The target is bacterial 2-amino-4-hydroxy-6-hydroxymethyldihydropteridine pyrophosphokinase: MGKRVYLGLGSNLGNKEQIIKKAIDRIGERVGTVAAVSSFYKTEPWGYQSVHTFCNAAIAVDTDLSPEEVLLAVQAIERELGSKNHRKSDGSYADRLIDIDLLDYDGEVVDSYALVLPHPYMHKRTFVMEPLAEIAPQWRHPVLGKTAAEILAGLHA

The starting binder is a nanobody: QVQLVESGGGLVQAGDSLTLSCAASGRTSLLKAAGWFRQHPGKEREFVASIRWSDGYTYYADSVKGRFTISRDDVKNMVYLQMNSLKPEDTAVYYCAAAVFAPDSTSAEDYDYWGQGTQVTVSS

Backbone model:
Amino acid sequence: MGKRVYLGLGSNLGNKEQIIKKAIDRIGERVGTVAAVSSFYKTEPWGYQSVHTFCNAAIAVDTDLSPEEVLLAVQAIERELGSKNHRKSDGSYADRLIDIDLLDYDGEVVDSYALVLPHPYMHKRTFVMEPLAEIAPQWRHPVLGKTAAEILAGLHA
Amino acid sequence: QVQLVESGGGLVQAGDSLTLSCAASGRTSLLKAAGWFRQHPGKEREFVASIRWSDGYTYYADSVKGRFTISRDDVKNMVYLQMNSLKPEDTAVYYCAAAVFAPDSTSAEDYDYWGQGTQVTVSS
């Protein structure tokens, strides 16, 4: 029996959509079956004249891995995709920067040295809650008792 | 859960270099990023630099780019800010900050843990 997991994905360099899609492919190979993929949400950095934009998504995955095994797998994917980053001749970084966050594992509350579930402070981040609420608006935060839709509405207020 | 302690501040002359250190303790395995902010008297904290754990990506405010370097030592749980070519405008209290999500902005609200601050004074 699979366990339902929600992951957050983000990239802020290069072809962000392509790197996020590549990360999703790796997750499908190593973590489990990808059951839903959110839209890709793009934001501009506030207060900078930077060309950097941020791109965020959330996915639902059904897995047979434990929470700790999921964490290790996503960390390995981050390193592999991030290890291809290098400076261009003008001093800028090349593409391939990716962050993958384990948000929720079957509604379990975990509080160990290496892993806290649901992900701490996820409820304070629009870049997490907006894509999550798209694919799982009725997902209920096991500690706060609020749905993803309710949490997102509170952030927009 | 996570405690941050800055050190290395002080009084220096314009053009000098200074290294700030930030020691992290507690549940540091939760951290995804660290940064430095600074605060002039009567102003809000402003972003200086950040570093991401997953791949070492660094990002700098335009005012310090090319002069400051952020780095970390994950074995020692240390974050550093190397400040070169210091100017009187760099005079501020410098704060170490850390986040459990990799920040997608330079806003202080994206950082979850903060140090007490260390004073840097650059005389002309």

At the site, the binder's CDR3 loop sets Phe101 among target residues including His119, Met122, Arg125 and Phe127. CDR1 lies along target Asp111, Tyr113 and Val116, while CDR2 reaches target His52. Numbering is sequential along each chain, with no antibody scheme. All structures and outcomes here are computed predictions, and none comes from an assay.

What happens when the binder's Tyr57 goes to Val and its Tyr113 to Arg?

The pair is predicted to be severely damaging. In CDR2, Tyr57 lies against target Leu13 and hydrogen-bonds to target His52, while binder Tyr113 only grazes target Tyr121. The variant cannot be placed reliably. Valine's lack of reach and of a hydroxyl may contribute, and the start remains the current lead.

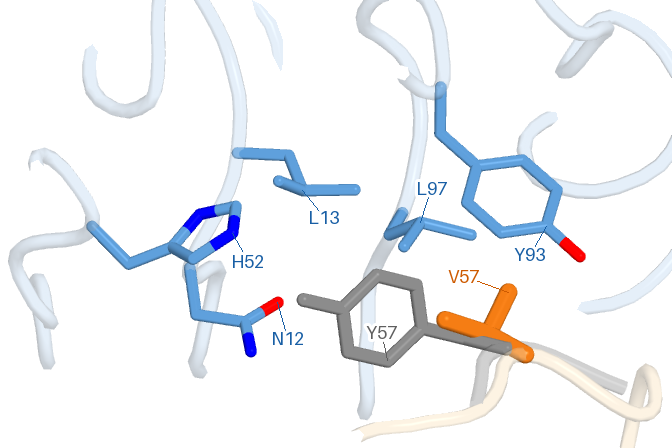
Tyr57 (gray) to Val (orange), laid onto the earlier pose, with target Leu13 and His52 in blue. The close-ups each come from a single predicted structure, whose polar contacts are dashed; the text goes by what most predictions agree on, which may be fewer bonds.

How does a design with Phe101 to Leu and Asp110 to Ser fare?

These CDR3 edits are predicted to be very damaging. Phe101 sits in its pocket, and Asp110 hydrogen-bonds through its backbone to target Arg125. No dependable pose remains afterward. Serine could still make a backbone bond, so the missing ring is the likelier cause.

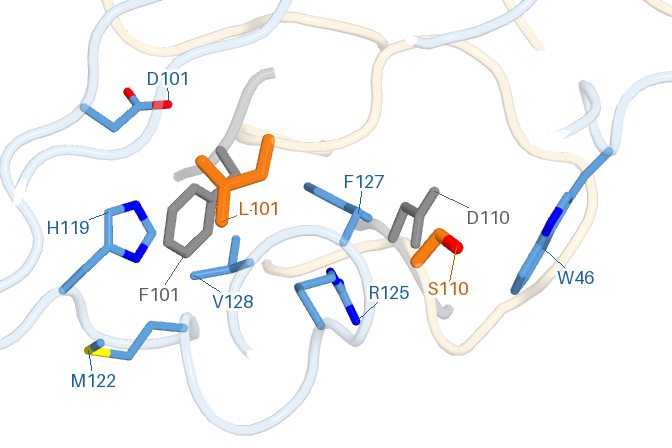
Phe101 to Leu and Asp110 to Ser, with target Met122, Arg125 and Phe127.

What about Leu30 to Ile with Pro103 to Gln?

This is predicted to be advantageous, and the design becomes the current lead. Where Pro103 in CDR3 only brushes target Phe54, Gln103 rests against target Phe54 and Phe127. In CDR1, Ile30 touches target Val116 more lightly than leucine does. Binder Asp110 also gains a salt bridge to target Arg125, though two polar links elsewhere disappear. Glutamine's longer reach plausibly helps.

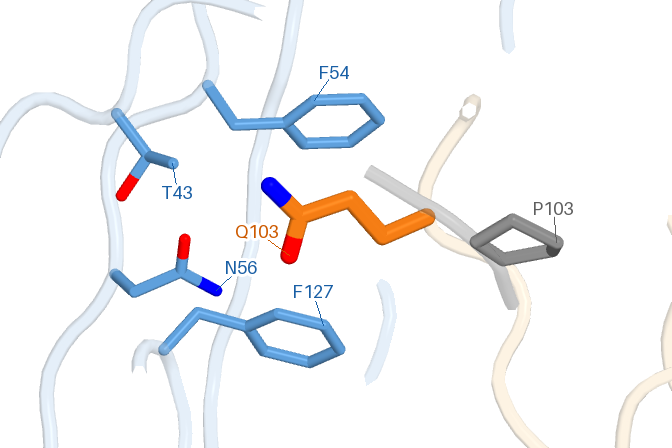
Pro103 to Gln, with target Phe54 and Phe127.

What follows from Arg27 to Glu and Tyr113 to Leu?

The prediction is that they are highly damaging. Arg27 in CDR1 forms a salt bridge with target Asp111, and binder Tyr113 leans on target Tyr121. The new design has no trustworthy pose, perhaps because glutamate turns attraction into repulsion.

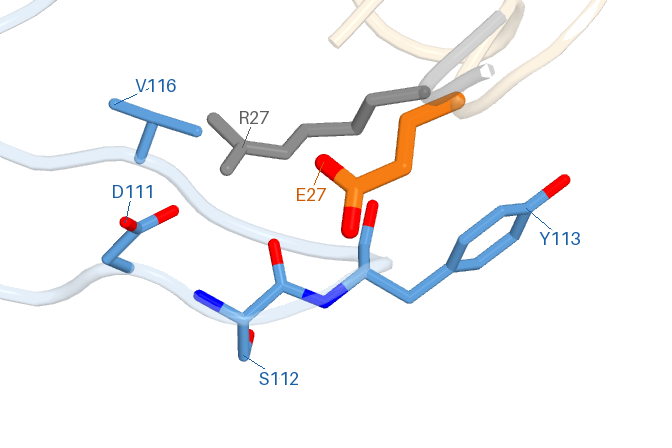
Arg27 to Glu, laid onto the earlier pose, with target Asp111 and Val116.

How do Ser54 to Asp and Asp112 to Trp affect the binder?

They are predicted to be severely damaging. Ser54 in CDR2 hydrogen-bonds to target Arg96, while Asp112 in CDR3 touches target Tyr121 and pairs with the charge of target Arg125. The variant's placement is uncertain, but bulky, neutral tryptophan cannot keep that salt bridge.

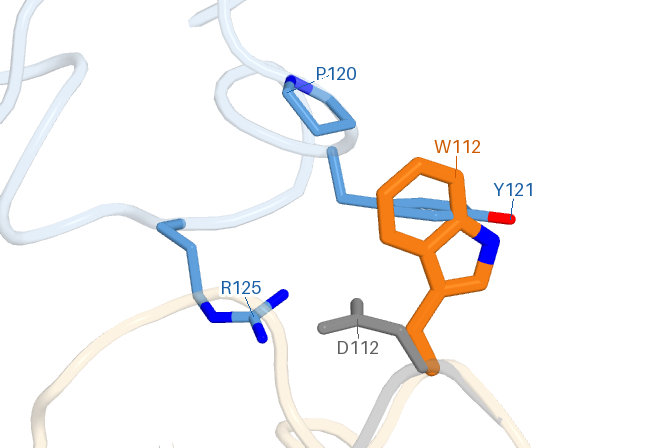
Asp112 to Trp, laid onto the earlier pose, with target Tyr121 and Arg125.

What if Val100 and Ser105 both go to Ile?

This CDR3 pair is predicted to be damaging. Ile100 meets target His119, Pro120 and Tyr121 just as valine does, and position 105 has no lasting contact either way. Binder Tyr113 leaves target Tyr121, but other contacts appear, so the cause is unclear.

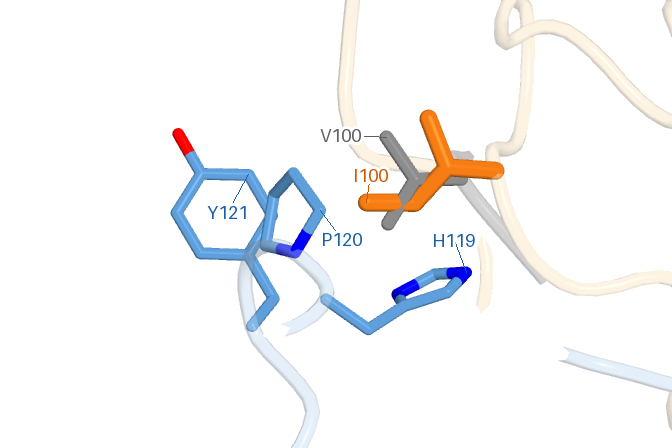
Val100 to Ile, with target His119, Pro120 and Tyr121.

What comes of Gly56 to Asp with Phe101 to Arg?

The edits are predicted to be very damaging, leaving no credible pose. Gly56 in CDR2 has no regular partner, whereas Phe101 touches the nonpolar Met122, Phe127 and Val128 of the target. A positive charge probably suits that pocket poorly, especially beside target Arg125.

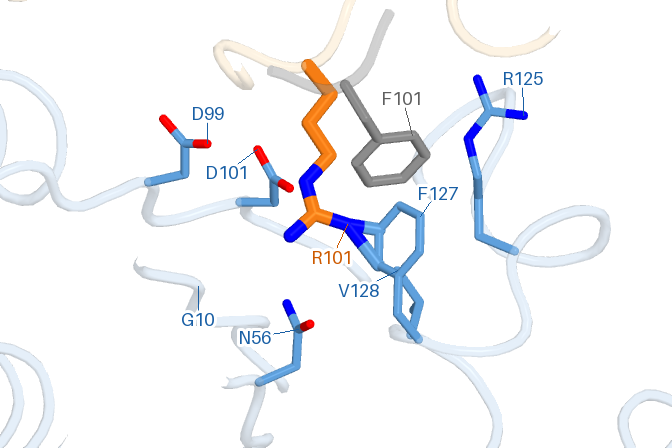
Phe101 to Arg, with target Arg125, Phe127 and Val128.

How do Val100 to Pro and Thr106 to Val compare with the current lead?

Together they are predicted to be advantageous, and both carry forward. Pro100 keeps valine's contacts and adds a backbone hydrogen bond to target His119, possibly by holding CDR3 in a suitable shape. Val106 meets target Tyr48 more fully than threonine does. Either could offset the loss of the salt bridge from binder Asp110.

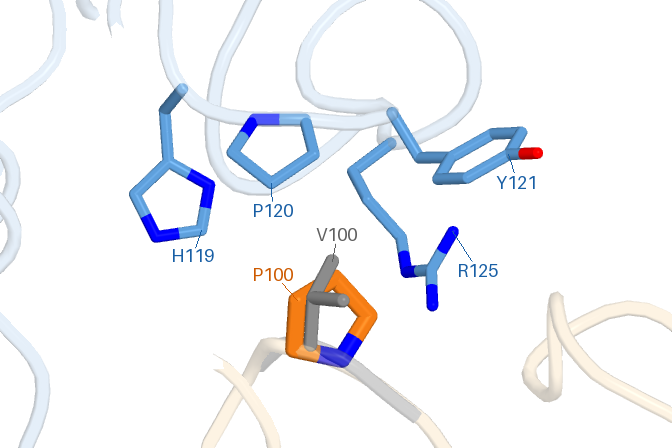
Val100 to Pro, with target His119, Pro120 and Tyr121.

What is the effect of Arg27 to Ile and Ile30 to Asp?

It is predicted to be highly damaging. Ile27 touches target Tyr113 but gives up the salt bridge to target Asp111, and Asp30 loses isoleucine's contact with target Val116. The binder shifts, and its Pro100 loses the backbone bond. This suggests that CDR1 helps position the rest of the interface.

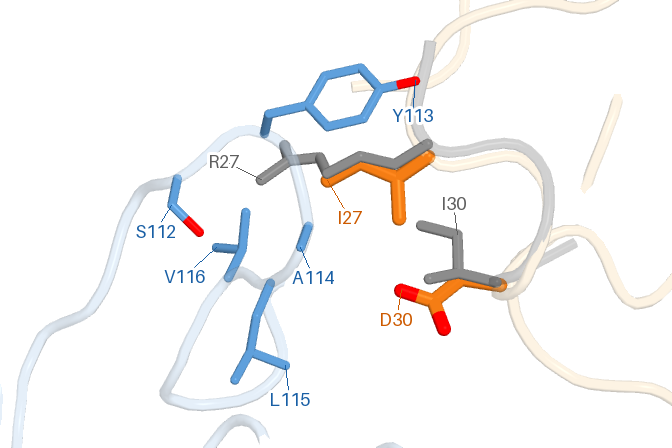
Arg27 to Ile and Ile30 to Asp, the old binder laid onto the new pose, with target Tyr113 and Val116.

And Arg27 to Leu with Ala102 to Pro?

This combination is predicted to be severely damaging, with no reliable placement. Leucine cannot pair with the charge of target Asp111 as arginine does. Ala102 lies against target Asp99, and proline there might also distort CDR3.

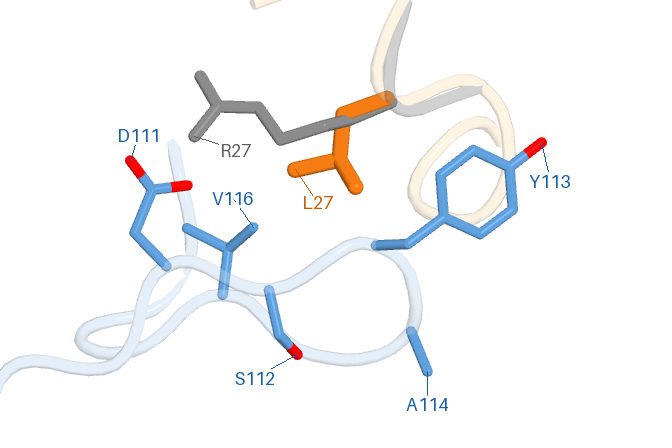
Arg27 to Leu, laid onto the earlier pose, with target Asp111 and Tyr113.

What do Pro100 to His and Gln103 to Ser do?

They are predicted to be very damaging. Pro100 fits against target His119 through Tyr121, while Gln103 here only skims target Phe54 and Arg125. The variant's pose is unresolved. Trading a compact, rigid residue for a larger, more flexible one may unsettle CDR3.

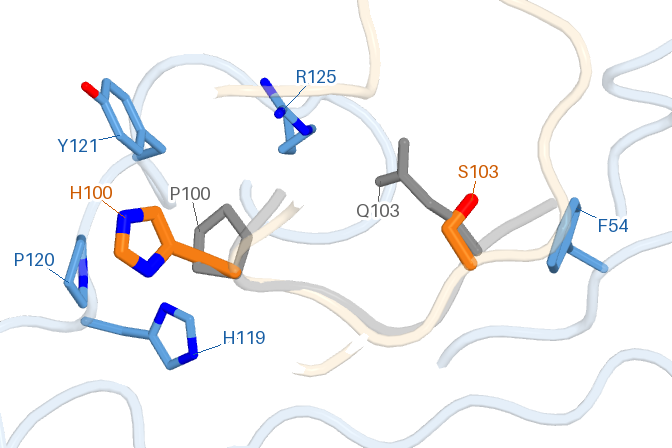
Pro100 to His and Gln103 to Ser, with target Phe54, His119 and Pro120.

How does the binder respond to Tyr59 to Arg and Tyr113 to Asp?

The change is predicted to be damaging. Tyr59 in CDR2 rests on target Val51, and binder Tyr113 on target Tyr121. In a shifted pose, their replacements merely graze target Gln49 and Tyr121, respectively. Lost aromatic packing is a reasonable explanation.

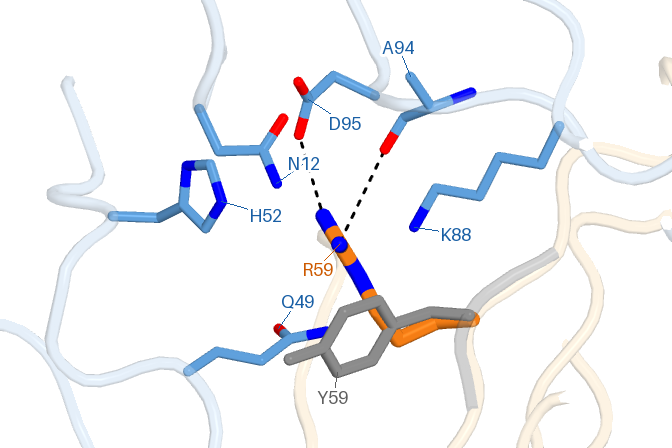
Tyr59 to Arg, the old binder laid onto the new pose, with target Gln49 and His52.

What results from Ser29 to Ala and Trp53 to Leu?

The pair is predicted to be advantageous and joins the current lead. In CDR1, Ala29 stays against target Tyr113 without serine's hydrogen bond to its backbone. Position 53 in CDR2 has no persistent contact before or after. Binder Arg27 gains contact with target Ser112 while binder Pro100 loses target Tyr121, which does little to explain the gain.

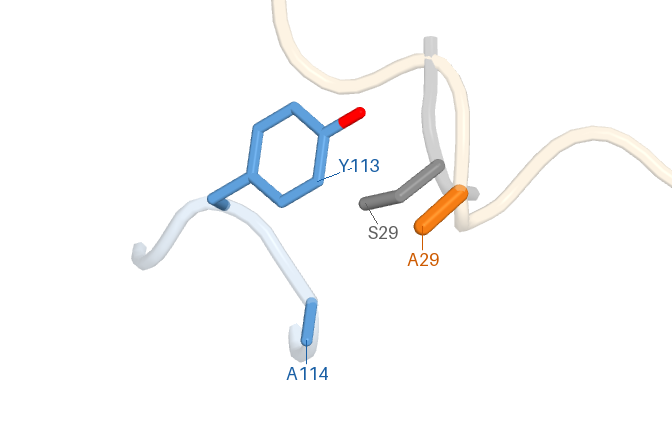
Ser29 to Ala, with target Tyr113 and Ala114.

Where do Val106 to Tyr and Asp112 to Asn take the design?

These CDR3 edits are predicted to be damaging. Tyr106 reaches target Trp46, where valine currently has no steady partner. Asn112, however, replaces salt bridges to target Lys124 and Arg125 with a hydrogen bond to the latter. The lost charge probably outweighs the added packing.

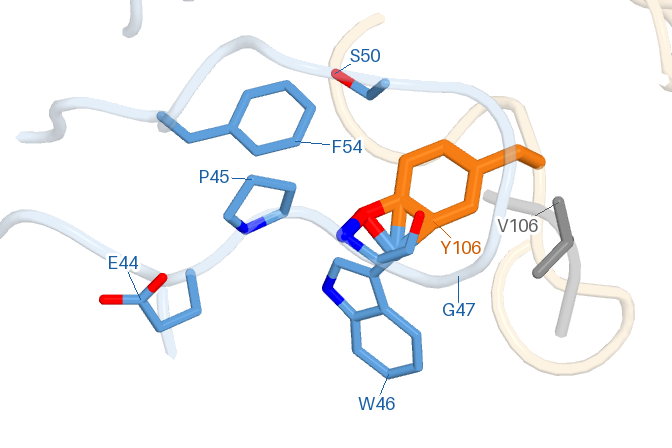
Val106 to Tyr, with target Trp46 and Phe54.

What about Pro100 to Val with Ser105 to Ala?

The prediction is that this is damaging. Val100 adds target Tyr121 to proline's contacts, but binder Phe101 loses that same partner, and Ala105 drops serine's faint touch on target Trp46. The contacts are inconclusive, though the outcome fits a benefit from proline's rigidity.

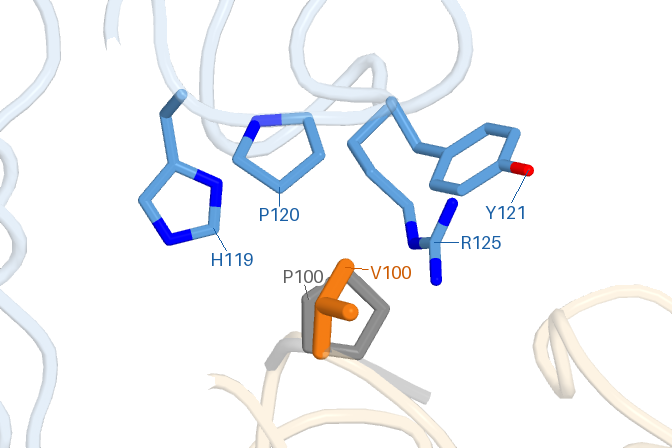
Pro100 to Val, with target His119, Pro120 and Tyr121.

How do Phe101 to Tyr and Gln103 to Glu fare?

They are predicted to be highly damaging, and no convincing pose emerges. The pocket around Phe101 may lack room for a hydroxyl. Gln103 lies against target Phe54 and Phe127 and hydrogen-bonds to target Asn56, a setting that may suit a neutral amide better than a charge.

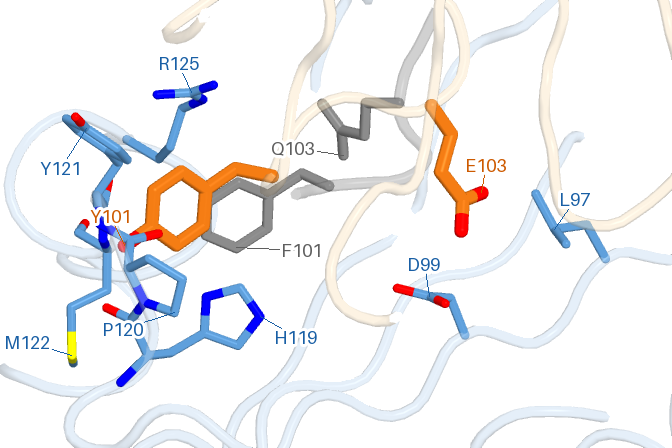
Phe101 to Tyr and Gln103 to Glu, laid onto the earlier pose, with target His119, Met122 and Arg125.

What happens with Asp104 to Ile and Ser105 to Asp?

These CDR3 edits are predicted to be advantageous, and both are kept. Ile104 gives up aspartate's contact with target Trp46 and hydrogen bond to target His52, only brushing target His52 and Phe54. Whereas Ser105 hardly reaches the target, Asp105 hydrogen-bonds to target Ser50 and His52 and to the backbone of target Val51 and His52. A carboxylate, a good hydrogen-bond acceptor, seems better placed one residue along.

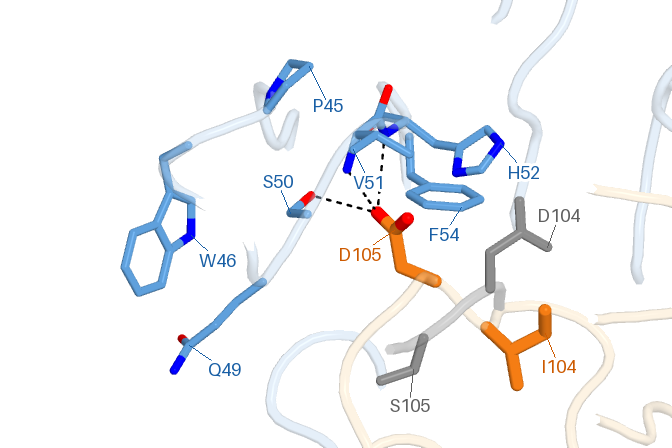
Asp104 to Ile and Ser105 to Asp, with target Ser50, Val51 and His52.

That design is the best overall, predicted to be far better than the start and modelled with a confident interface: QVQLVESGGGLVQAGDSLTLSCAASGRTAILKAAGWFRQHPGKEREFVASIRLSDGYTYYADSVKGRFTISRDDVKNMVYLQMNSLKPEDTAVYYCAAAPFAQIDVSAEDYDYWGQGTQVTVSS

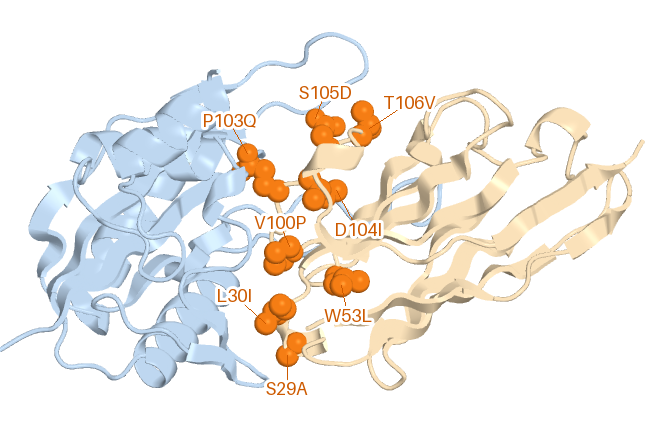
The final complex, with the target pale blue, the binder pale orange and side chains that differ from the start as orange spheres.

The predictions favor a binder with Phe101 in the pocket lined by target Met122, Phe127 and Val128, flanked by a compact Pro100 and a neutral Gln103. They favor three charged binder residues around this core: Arg27 opposite target Asp111, Asp112 opposite target Arg125, and Asp105 against the target loop from Ser50 to His52. Nonpolar Ile30 and the binder's tyrosines at 57, 59 and 113 supply further packing.

Because the edits come in pairs, each individual preference is an inference. With that caution, the predictions argue against replacing the binder's Phe101, even with Leu or Tyr, removing its charges at 27 or 112, or putting charges at its packing positions 30, 59, 103 and 113.